# Minibinder design against a Paracoccaceae ATP-binding protein

A phenylalanine flanked by glycines marked this site on an ATP-binding protein from Paracoccaceae, sitting where a long loop ran into a helix. Structures and binding outcomes below were all computed, and none was measured.

Target sequence: MRDSFSVTFLASETEARERVCAVAQRLRRAGIATERAGEIELTLAEAVNNVVEHAYAGAAPGPVRLCCDLDGRRLGVRICDLGLALPEGRPPRGKAADLSCPRADLPEGGFGWFLIRAFASSVRYDRCRGRNVLALRFDL

Starting binder, 78 residues: MIEISDEEYKALIKFLISRTEIILEEIEDPKIKKANEKRLKKFKKEAGKLSLRVAFIHFYRQNLDAKFDLRQDRKRNQ

That phenylalanine, the target's Phe111, formed a hydrophobic patch with Leu42, Phe114, Leu115 and Phe119, bordered by charged residues. The binder's third helix lay across the patch, and its first helix met the loop. A script chose the swaps, and each trial was built on and compared with the current lead, initially the starting binder.

Trial 1. With p.Met1Gly and p.Ala11Glu, the design ranked better and became the current lead. Binder Met1 had only grazed the target's Arg117, Ala118 and Ala120, whereas Gly1 made a backbone hydrogen bond with Ala120. Binder Glu11 rested on target Leu99, as alanine had. Glycine's flexibility may have let the terminus settle, although the swaps were not tested separately.

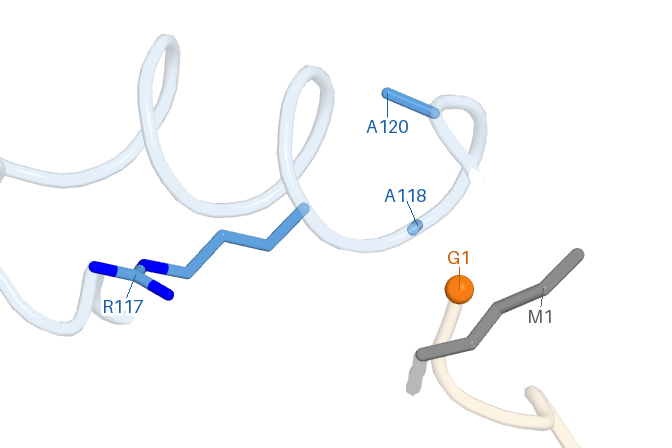
The p.Met1Gly swap near target Arg117, Ala118 and Ala120, with the old side chain gray, the new one orange and target residues blue. In every panel, a dashed line is a polar contact in that particular model; the description keeps to bonds found in a majority of the models.

Trial 2. Predicted affinity was far lower with p.Arg19Tyr, p.Ile23Val and p.Arg61Glu. Binder Arg19 had hydrogen-bonded to the target backbone at Pro102 and Ala104 and formed a salt bridge with Glu108, which tyrosine merely brushed. Binder Arg61 had paired with target Glu41, an acid that glutamate would be expected to repel. Position 23 made no steady contact either way, so the lost arginines were the likelier cause.

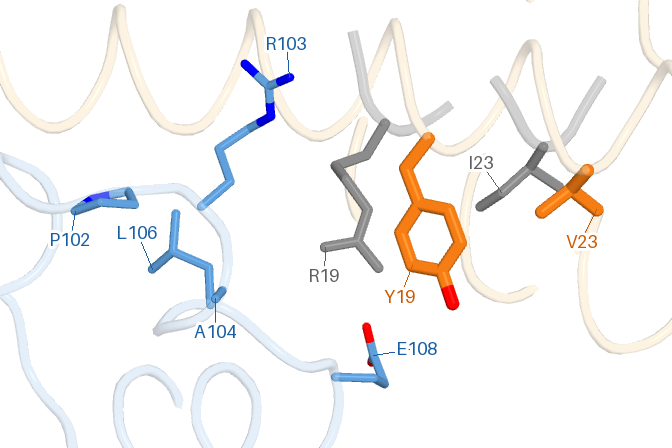
The p.Arg19Tyr and p.Ile23Val swaps, with target Pro102, Arg103, Ala104, Leu106 and Glu108.

Trial 3. The combination of p.Ile2Val, p.Arg19Tyr and p.Gln72Val ranked far worse. Binder Tyr19 lay against target Leu106 and Pro107, giving up arginine's polar bonds. The binder's shorter Val2 lost isoleucine's packing on target Phe114 and its backbone bond to Arg117, while Val72 could not keep glutamine's hydrogen bond to target Glu13. The new tyrosine packing apparently did not offset these losses.

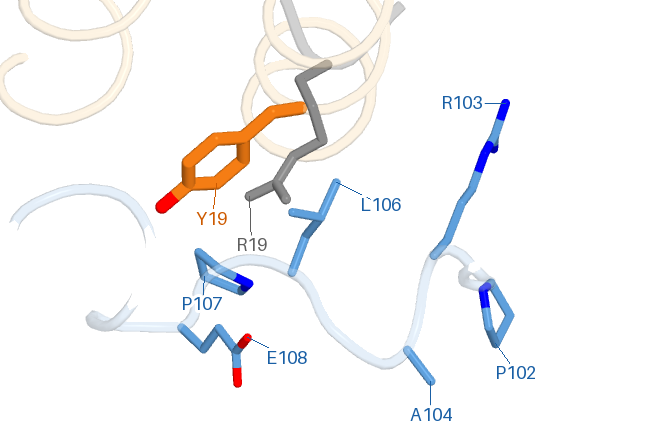
The p.Arg19Tyr swap beside target Pro102, Arg103, Ala104, Leu106, Pro107 and Glu108.

Trial 4. Computed binding went down with p.Ile22Val, p.Tyr60Phe and p.Lys67Asn. Binder Tyr60 had set its ring against target Leu42, Phe111 and Leu115 while hydrogen-bonding to Glu46. Phenylalanine, lacking the hydroxyl, lost that bond along with the Phe111 contact, a plausible cause. Binder Val22 kept target Arg103 but let go of Pro102, and position 67 stayed clear of the target.

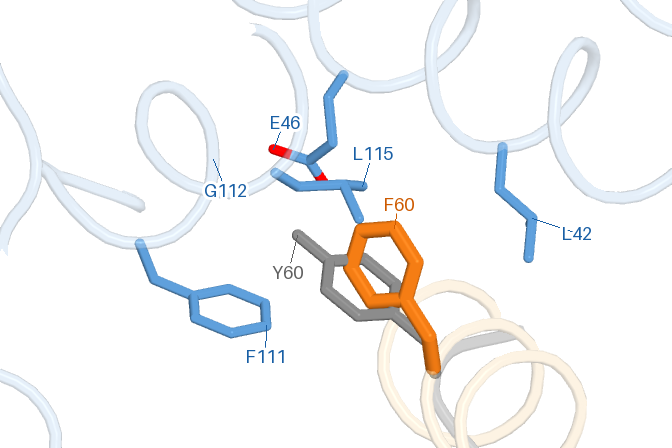
The p.Tyr60Phe swap among target Leu42, Glu46, Phe111, Gly112 and Leu115.

Trial 5. Together, p.Ile23Leu, p.Arg61Lys and p.Phe68Met were predicted to be very damaging. Binder Lys61 kept the positive charge but not the salt bridge to target Glu41, suggesting that arginine's reach mattered. Binder Met68 still met target Glu13 and Arg17, though without a flat ring to lay against them. Position 23 remained out of contact.

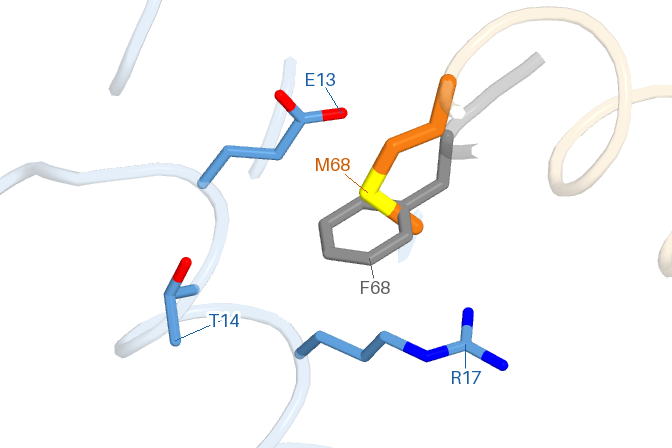
The p.Phe68Met swap with target Glu13, Thr14 and Arg17.

Trial 6. A design carrying p.Glu11His, p.Arg53Ala and p.Ile57Ser ranked far worse. Binder Ala53 escaped arginine's like-charge encounter with target Arg36, but also forfeited the Glu39 salt bridge and Phe119 packing. Binder Ile57 had covered target Glu39, Leu42 and Phe119, a surface that small, polar serine hardly reached. Binder His11 stayed on target Leu99, so the third-helix losses probably dominated.

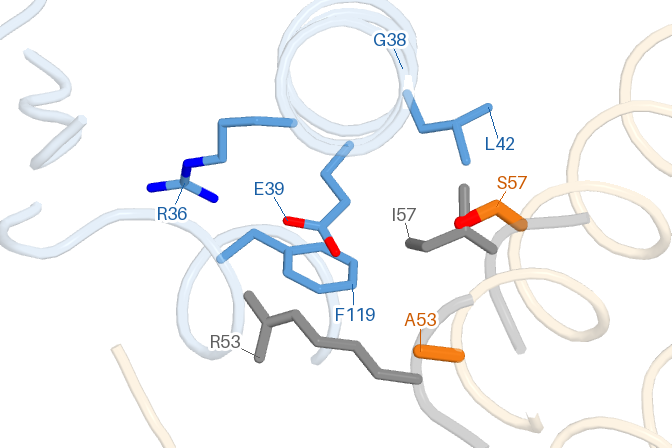
The p.Ile57Ser and p.Arg53Ala swaps facing target Arg36, Gly38, Glu39, Leu42 and Phe119.

Trial 7. Predicted affinity was higher with p.Lys42Arg, p.Asn63Leu and p.Asp73Glu, and this design became the current lead. None of these binder positions touched the target steadily, before or after. Elsewhere, binder Gly1 and Ile2 gained backbone bonds to target Arg117 and Ala118, and binder Leu16 reached target Phe111, while some packing on Phe114 and Pro102 disappeared. Leucine and glutamate suit helices better than asparagine and aspartate, so a steadier fold was one possible explanation.

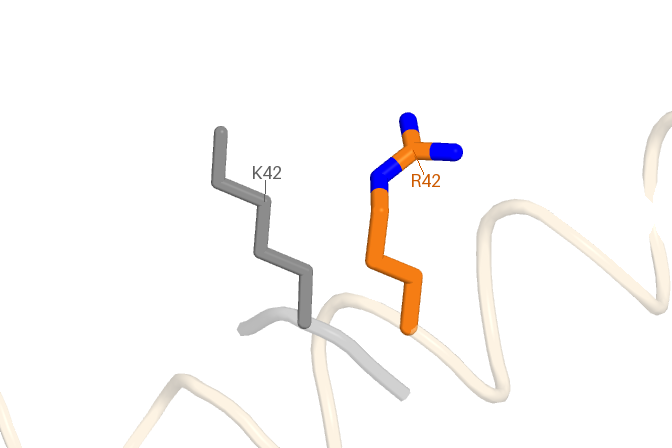
The p.Lys42Arg swap, with no target residue close enough to be drawn.

Trial 8. The swaps p.Glu3Lys, p.Glu8Gln and p.Asn36Leu were predicted to be tolerated, and the current lead stayed in place. Neither the old nor the new side chains engaged the target, which probably explained why even a charge reversal made little difference.

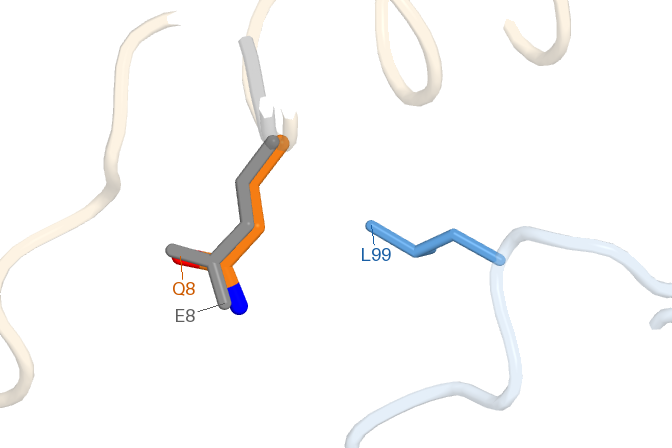
The p.Glu8Gln swap with target Leu99.

Trial 9. With p.Ser18Pro and p.Lys44Ile, the binder ranked worse. Neither position held the target directly, but binder Phe15 came away from target Leu99 and Phe111, and binder Leu16 also left Phe111. Proline cannot donate a helical backbone hydrogen bond and may have distorted the first helix.

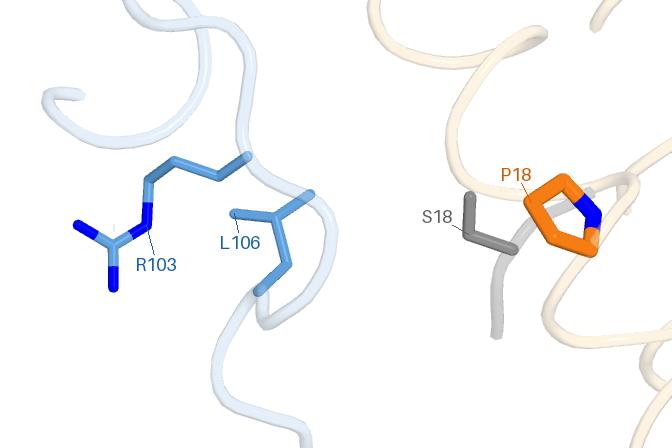
The p.Ser18Pro swap near target Arg103 and Leu106.

Trial 10. Introducing p.Glu11Lys, p.Arg19Pro and p.Arg71Leu lowered predicted affinity. Binder Pro19 leaned on target Pro107 in place of the Glu108 salt bridge. Binder Leu71 lost arginine's pairing with target Glu53 and only skimmed Glu13, while binder Lys11 drew back from target Leu99. Removing charge partners for the target's acids likely contributed, as might proline within a helix.

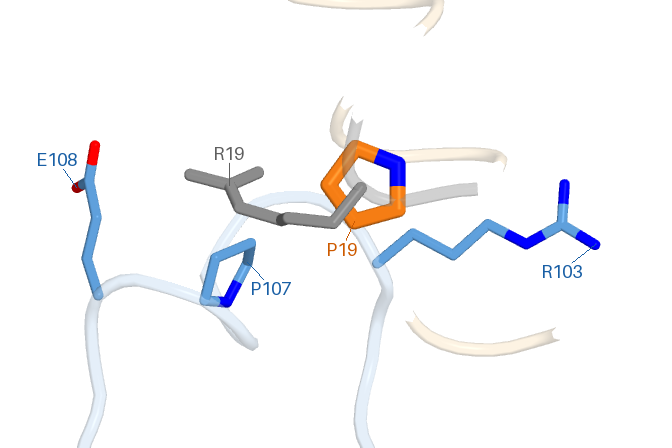
The p.Arg19Pro swap with target Arg103, Pro107 and Glu108.

Trial 11. Computed binding held about level with p.Glu8Gln and p.His58Asn, leaving the current lead unchanged. Although binder position 58 neighbored the interface residue Ile57, neither histidine nor asparagine there made steady target contact. Position 8 was again uninvolved.

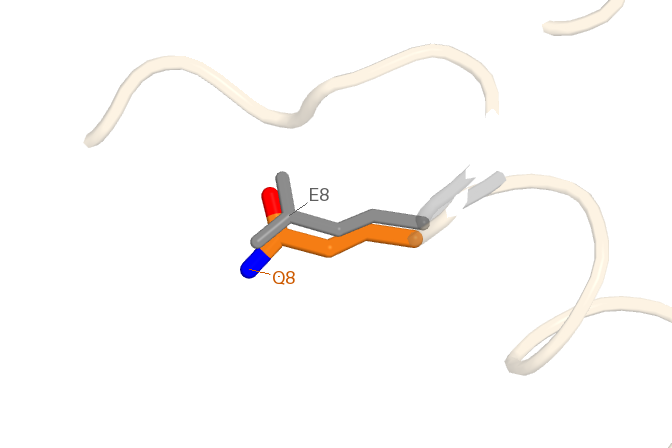
The p.Glu8Gln swap, with no target residue near enough to show.

Trial 12. The pair p.Glu25Asp and p.Gln72Asn was predicted to be damaging. Each swap kept the functional group but shortened the side chain by one carbon. Binder Asp25 lost the salt bridge to target Arg103, and binder Asn72 lost the hydrogen bond to target Glu13. Matching chemistry seemed insufficient without the length to deliver it.

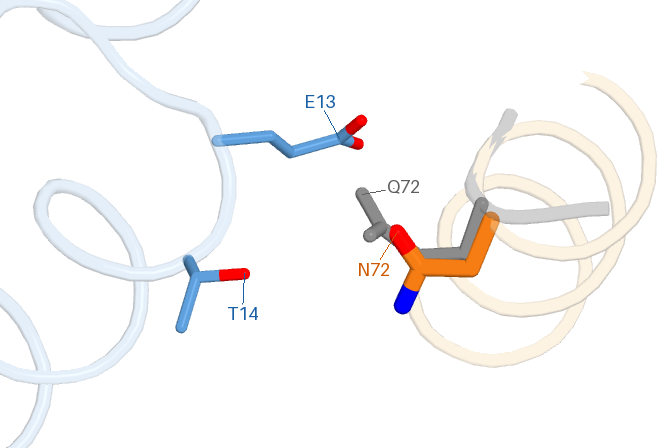
The p.Gln72Asn swap beside target Glu13 and Thr14.

Trial 13. After p.Arg19Thr, p.Glu21Asn and p.Glu25Val, computed binding went down. The binder's short, neutral Thr19 and Val25 gave up the salt bridges to target Glu108 and Arg103, respectively, while position 21 had no contact to lose. This fitted a preference for complementary charges along the target loop.

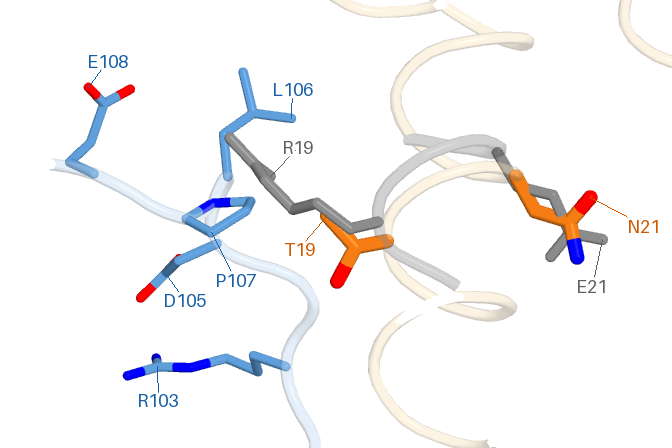
The p.Arg19Thr and p.Glu21Asn swaps near target Arg103, Asp105, Leu106, Pro107 and Glu108.

Trial 14. The design with p.Ile22Ala and p.Lys75Tyr ranked far worse. Binder Ala22 no longer reached target Arg103, and uncharged Tyr75 lost lysine's salt bridge to target Glu13. Other contacts shifted too, with binder Phe15 leaving target Leu99. Either swap could have been responsible.

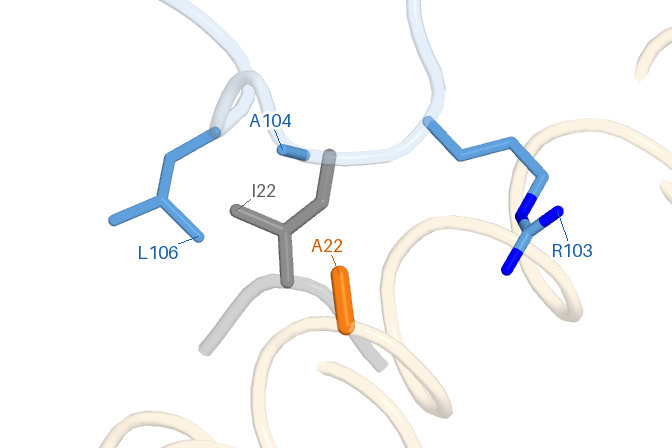
The p.Ile22Ala swap with target Arg103, Ala104 and Leu106.

Trial 15. Predicted affinity was about the same with p.Ile22Lys and p.Phe43Asn, so the current lead remained. Binder Lys22 dropped isoleucine's packing on target Arg103 and only grazed Ala104, while position 43 lay outside the interface. That packing thus looked dispensable, casting more suspicion on the loss of binder Lys75 in trial 14.

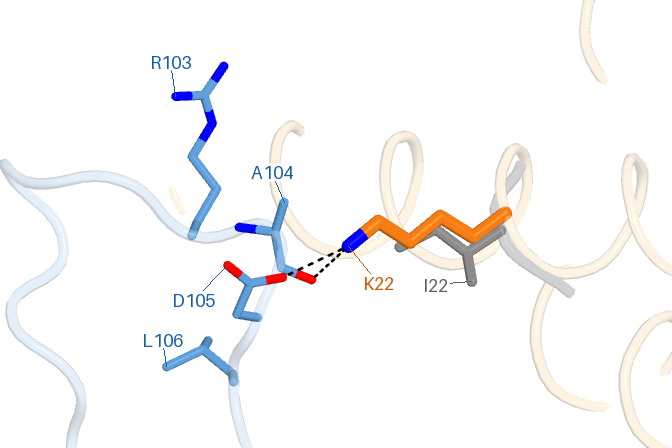
The p.Ile22Lys swap near target Arg103, Ala104, Asp105 and Leu106.

Trial 16. Combining p.Glu8Gln with p.Ile22Lys gave a design that ranked about even and was not carried forward. Neither new side chain held the target, and binder Phe15 slipped off target Leu99. Hydrophobic contact from binder position 22 again appeared optional.

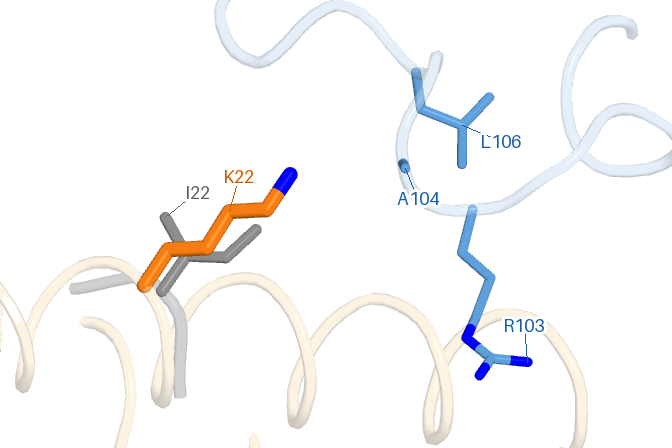
The p.Ile22Lys swap alongside target Arg103, Ala104 and Leu106.

The best design overall came from trial 7 and carried p.Met1Gly, p.Ala11Glu, p.Lys42Arg, p.Asn63Leu and p.Asp73Glu. It ranked far better than the start, and its interface was predicted with confidence.

Final binder: GIEISDEEYKELIKFLISRTEIILEEIEDPKIKKANEKRLKRFKKEAGKLSLRVAFIHFYRQLLDAKFDLRQERKRNQ

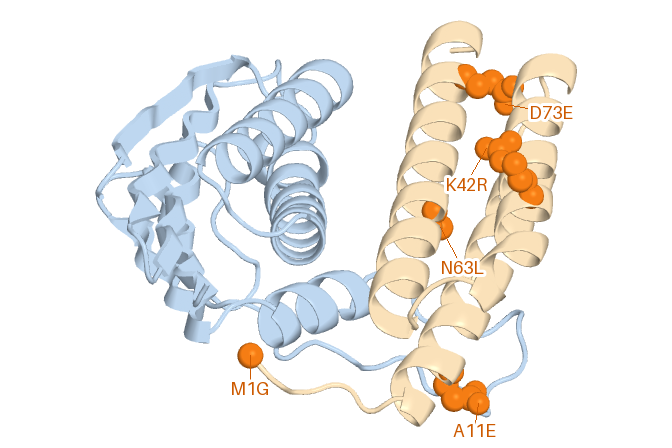
The final complex, with the target pale blue, the binder pale orange and side chains that differ from the start as orange spheres.

The predictions favored a hydrophobic center ringed by long polar side chains, although every trial combined swaps, so individual roles remained inferences. Binder Leu12, Phe15 and Leu16 covered target Phe111, while binder Phe56, Ile57 and Tyr60 supplied bulk against target Leu42, Leu115 and Phe119. Tyrosine's hydroxyl suited target Glu46, and the ring of binder Phe68 lay against target Glu13 and Arg17.

Around the rim, the predictions favored arginine at binder positions 19, 53, 61 and 71, facing target Glu108, Glu39, Glu41 and Glu53, respectively. Binder Gln72 and Lys75 served target Glu13, binder Glu25 and Asp65 paired with target Arg103 and Arg17, and the Gly1 and Ile2 backbone bonded near target Ala118. Changes to avoid were shortening or neutralizing these polar partners, shrinking the central hydrophobic residues and putting proline in the first helix.